# Designing a minibinder for a DUF4019 domain

The binder covers a face built mainly from β-strands, where hydrophobic side chains lie among threonines and serines, bordered by charged residues and a proline-containing loop. This surface belongs to the target, a DUF4019 domain-containing protein from Acidobacteriota.

Target sequence: MPAGAQTVLDASIEDIDAGRYEKLYQEAADEWRQSATLEQSETTLRTLHEKLGSVRVRDFETAREEQTSTAPIPGHSLIVIYQTSFERGRGMETFTLVEHGGRWYLARYFVSSTALK

The starting binder has 67 residues in three helices: MSERERRRLLRIADMFYEAYERAKERGDDEIAEIAANFYLAFRVMAENGSSISESFYEAYRLFLARQ

All structures and binding effects here come from computation, not measurement. Each design alters the template, meaning the best binder so far.

## 1. E47->D

Binder E47 forms a salt bridge with target R64, close to target E66. What does shortening it with E47->D do?

Prediction: The effect is strongly negative. D47 keeps the bridge, but binder N48 loses its hydrogen bond and packing with R64, so the shorter acid may disturb its neighbours.

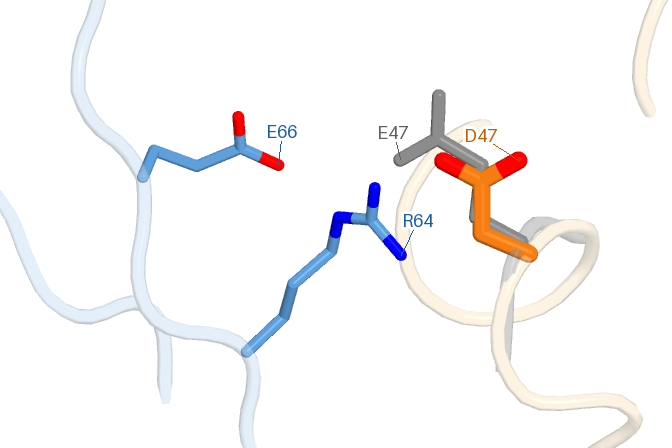
E47->D beside target R64 and E66, with the old side chain gray, the new one orange and target residues blue. Only one of the repeated predictions is pictured each time, with dashes for its possible hydrogen bonds; only those that persist from model to model count as bonds in the text.

## 2. N37->D, E47->K, S55->E

Binder N37 rests on target F110, E47 pairs with target R64, and S55 grazes target R90 and T114. How do N37->D, E47->K and S55->E fare together?

Prediction: The effect is positive, and this becomes the template. D37 and E55 form salt bridges with target R108 and R90, respectively. These may outweigh placing K47 beside the like-charged R64, though no change is tested alone here.

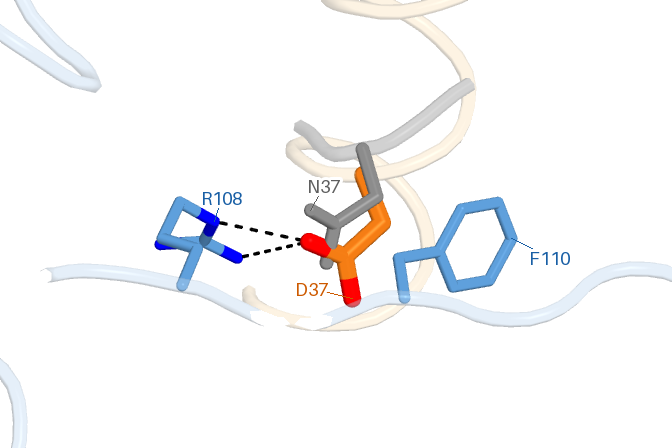
N37->D beside target R108 and F110.

## 3. L40->F, K47->L

Binder L40 sits against target P72 and I79, and K47 against target R64. What follows from L40->F and K47->L?

Prediction: A strongly negative effect, with no reliable placement of the binder. The ring may crowd position 40, but either change could be responsible.

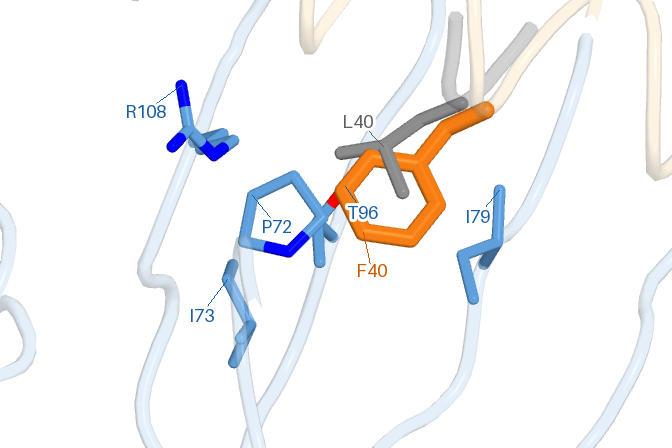
L40->F among target P72, I73 and I79.

## 4. L40->A

What happens when L40->A alone trims the binder leucine that touches target P72 and I79?

Prediction: The effect is large and negative. A40 loses P72 and scarcely reaches I79, suggesting that this hydrophobic patch needs more than a methyl group.

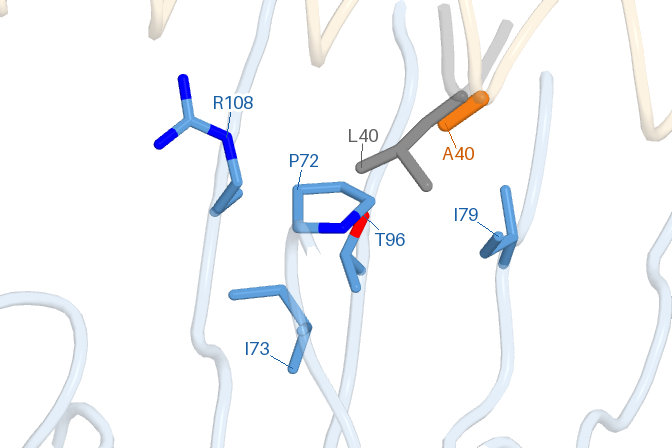
L40->A among target P72, I73 and I79.

## 5. Y20->F, F56->M, A59->D

Binder Y20 touches target A71 and P72, F56 target M92 and S112, and A59 target S112 and S113. What comes of Y20->F, F56->M and A59->D?

Prediction: Together they have a strongly negative effect, and no convincing complex emerges. Burying a charge at 59 or losing the ring at 56 could each be costly.

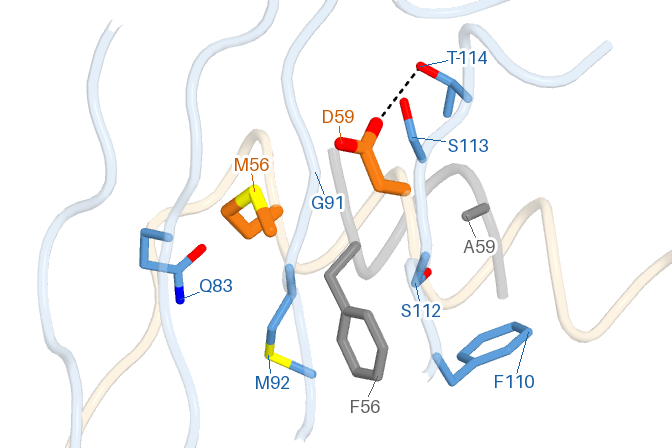
F56->M and A59->D near target M92, S112 and S113.

## 6. E55->T, L62->W

Binder E55 pairs with target R90, while L62 lies against target K117. What do E55->T and L62->W do?

Prediction: The effect is about neutral, so the template stays. T55 still touches R90, and W62 touches K117. The lost salt bridge seems dispensable, unless tryptophan compensates.

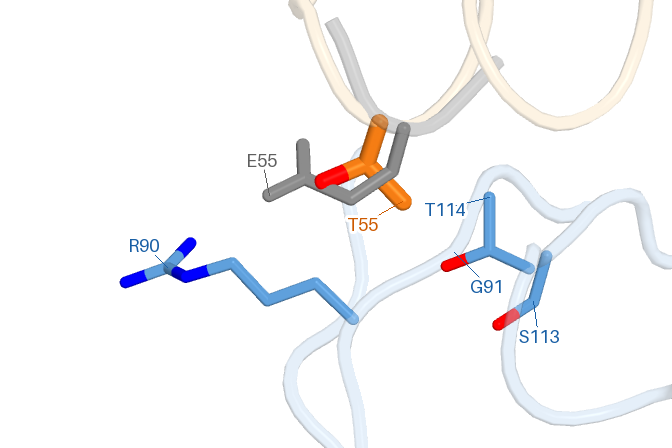
E55->T near target R90 and T114.

## 7. E33->P

Binder E33 meets target R108 through a salt bridge and a backbone hydrogen bond. How does E33->P fare?

Prediction: Its effect is negative. The hydrogen bond survives, but the bridge goes. That loss, or proline's constraint on the helix, may explain the result.

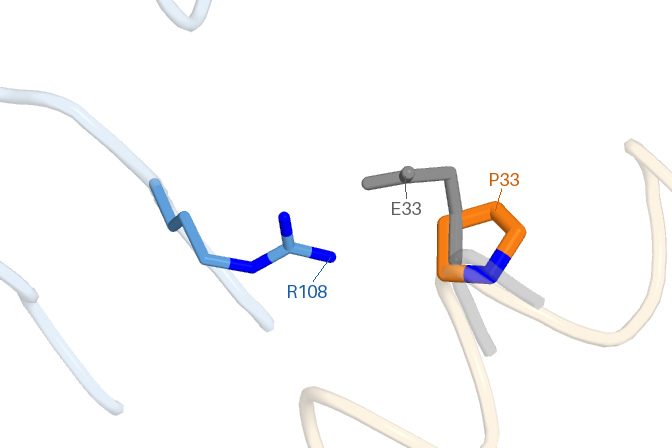
E33->P beside target R108.

## 8. F38->Y

Binder F38 leans on target F110. What does adding a hydroxyl through F38->Y do?

Prediction: The effect is positive, and Y38 joins the template. It keeps F110 and also touches and hydrogen-bonds to target S112, the likely source of the gain.

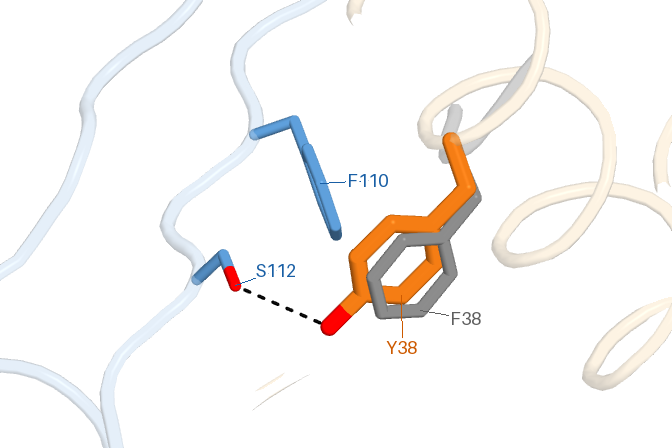
F38->Y beside target F110 and S112.

## 9. D37->N, Y38->F, L40->N

Binder D37 pairs with target R108, Y38 hydrogen-bonds to target S112, and L40 covers target P72 and I79. What follows from D37->N, Y38->F and L40->N?

Prediction: A large negative effect. The salt bridge, the hydrogen bond and position 40's contact with P72 all disappear. A polar amide probably suits that hydrophobic patch poorly, though the losses cannot be separated.

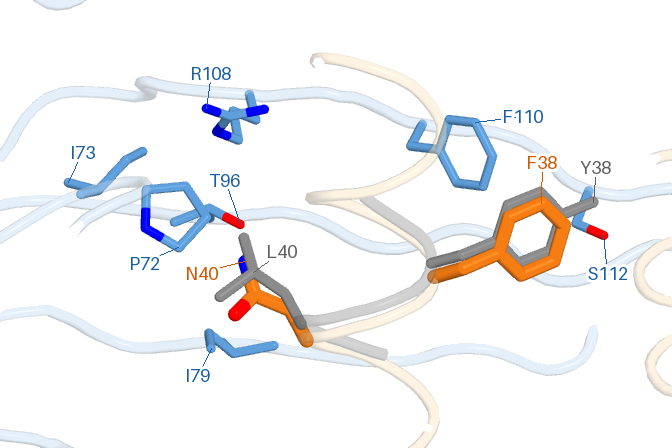
L40->N and Y38->F near target P72, I79, F110 and S112.

## 10. V44->Q, K47->D, S51->M

Binder V44 nestles against target R64, I79 and I81, K47 touches the same arginine, and S51 skims target E61 and Q83. How do V44->Q, K47->D and S51->M fare?

Prediction: Their effect is strongly negative, leaving the binder's position uncertain. Glutamine may fit valine's hydrophobic site badly, and aspartate at 47 is also unfavorable in design 1.

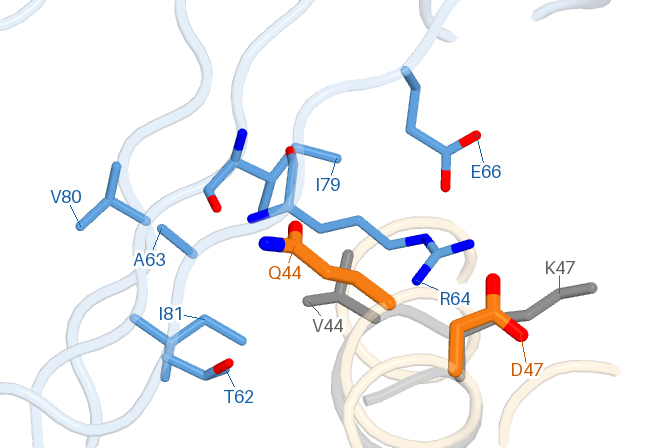
V44->Q and K47->D, laid onto the template's pose, near target R64, I79 and I81.

## 11. D37->Q, Y38->L

Binder D37 pairs with target R108, Y38 bonds to target S112, and both touch target F110. What do D37->Q and Y38->L bring?

Prediction: The combined effect is strongly negative. Both still touch F110, but the salt bridge and the S112 hydrogen bond vanish. Losing the aromatic ring may contribute too.

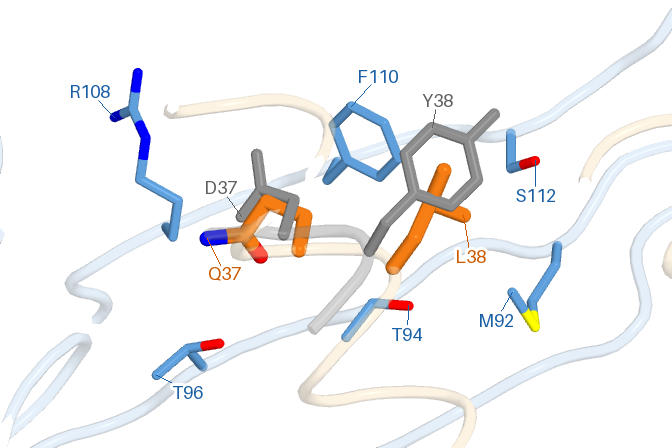
D37->Q and Y38->L near target R108, F110 and S112.

## 12. L40->I

Binder L40 contacts target P72 and I79. Does moving its branch point with L40->I matter?

Prediction: The effect is roughly neutral, and the template keeps leucine. I40 holds both contacts and adds target I73, so a similarly sized aliphatic group appears sufficient.

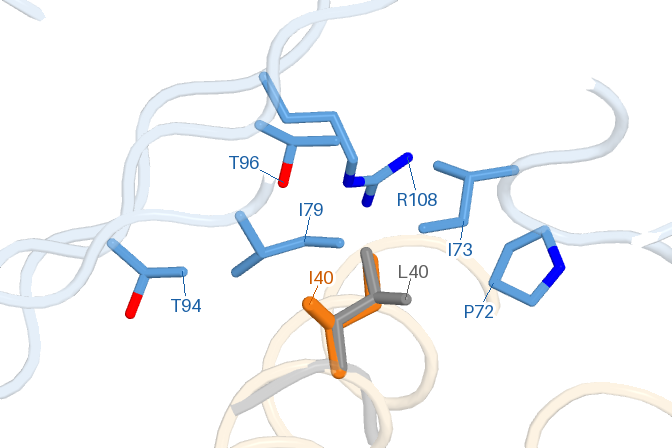
L40->I among target P72, I73 and I79.

## 13. D37->I

Binder D37 bridges to target R108 and rests on target F110. What does D37->I do?

Prediction: It has a strongly negative effect, and no dependable binding arrangement is found. A branched hydrophobic group may be a poor neighbour for the arginine's charge.

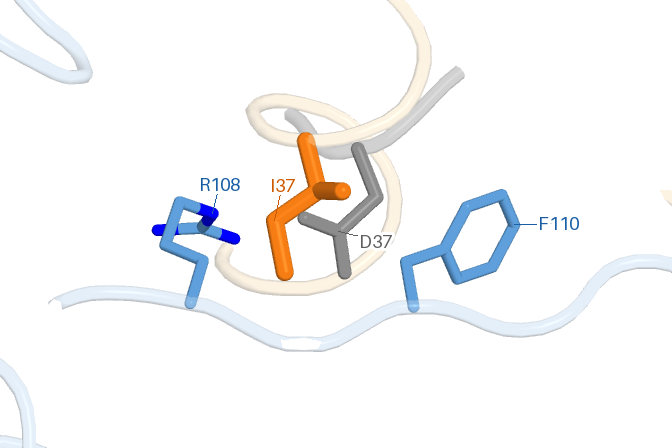
D37->I, laid onto the template's pose, beside target R108 and F110.

## 14. Y38->V

Binder Y38 spans target F110 and S112. What happens with Y38->V?

Prediction: The effect is negative, by a wide margin. V38 touches only F110, and binder R43 loses its salt bridge with target E66. Valine probably lacks the reach and flat face of a ring.

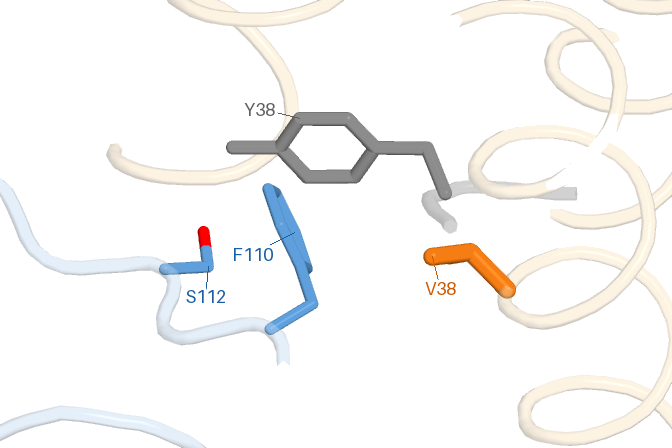
Y38->V beside target F110 and S112.

## 15. R43->K, K47->E, L62->Y

Binder R43 pairs with target E66, K47 touches target R64, and L62 now touches target T114. What comes of R43->K, K47->E and L62->Y?

Prediction: A strongly negative effect results. K43 makes no lasting contact, E47 bridges to R64 but sits near E66, and Y62 meets target K117. Replacing E66's partner with a nearby acid is one plausible cost.

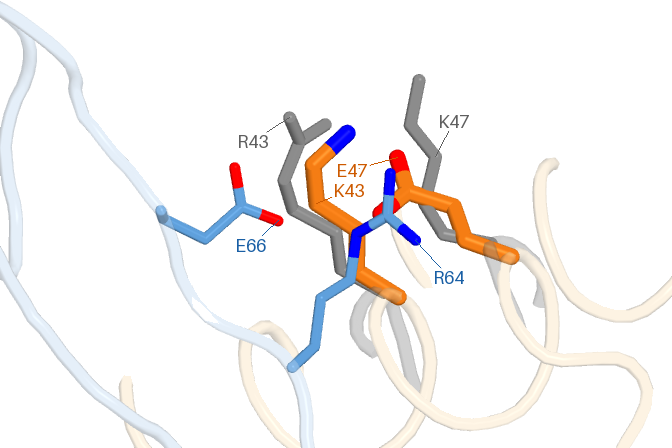
K47->E and R43->K beside target R64 and E66.

## 16. D37->N

Binder D37 contacts target R108 and F110. What if D37->N alone removes its charge?

Prediction: The effect is essentially neutral, and D37 stays. N37 keeps F110 without the salt bridge, while binder I34 gains contact with F110. Compact polarity seems to matter more here than charge.

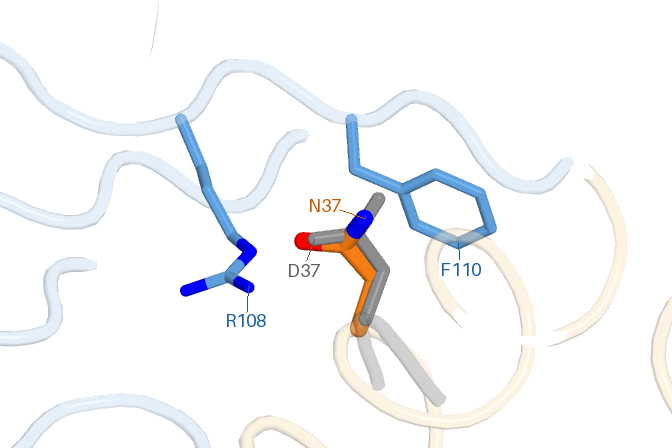
D37->N beside target R108 and F110.

## 17. E33->N, Y38->H

Binder E33 pairs with target R108, and Y38 engages target F110 and S112. How do E33->N and Y38->H fare?

Prediction: Their effect is positive, giving a new template. The binder shifts: N33 lies against R108, and H38 hydrogen-bonds to target T94 while keeping F110. Binder A36 and D37 gain target I73 and I79, respectively, as some other contacts lapse. The new seating may explain the gain, but neither change can take sole credit.

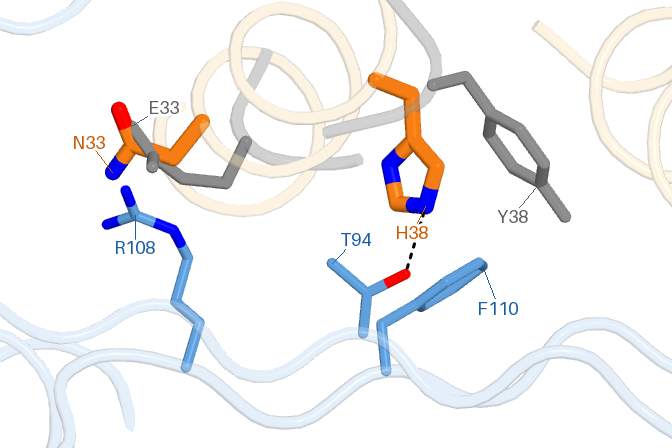
Y38->H and E33->N near target T94, R108 and F110, with the old binder laid onto the new pose.

## The resulting binder

Design 17 is the best overall, predicted to be far better than the start, with a confidently modelled interface. It carries E33->N, N37->D, F38->H, E47->K and S55->E.

Final sequence: MSERERRRLLRIADMFYEAYERAKERGDDEIANIAADHYLAFRVMAKNGSSISEEFYEAYRLFLARQ

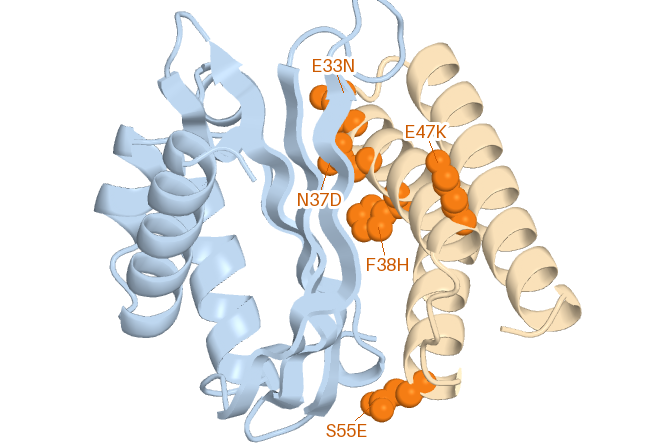
The final complex, with the target pale blue, the binder pale orange and side chains that differ from the start as orange spheres.

## What this target wants

The binder's second helix carries the centre of the interface. At 37, beside target R108, the predictions favor a compact polar residue, aspartate or asparagine. At 38 they favor a ring that rests on target F110 and can hydrogen-bond: tyrosine, or histidine alongside N33. At 40 they favor leucine or isoleucine against target I79 and the nearby loop.

Binder V44 meets target R64, while F56 and A59 cover the region around target M92 and S112. The predictions support keeping these nonpolar residues, and R43, although that evidence comes only from combined changes.

The substitutions to avoid, each predicted to be harmful alone, are proline at 33, isoleucine at 37, valine at 38, alanine at 40 and aspartate at 47.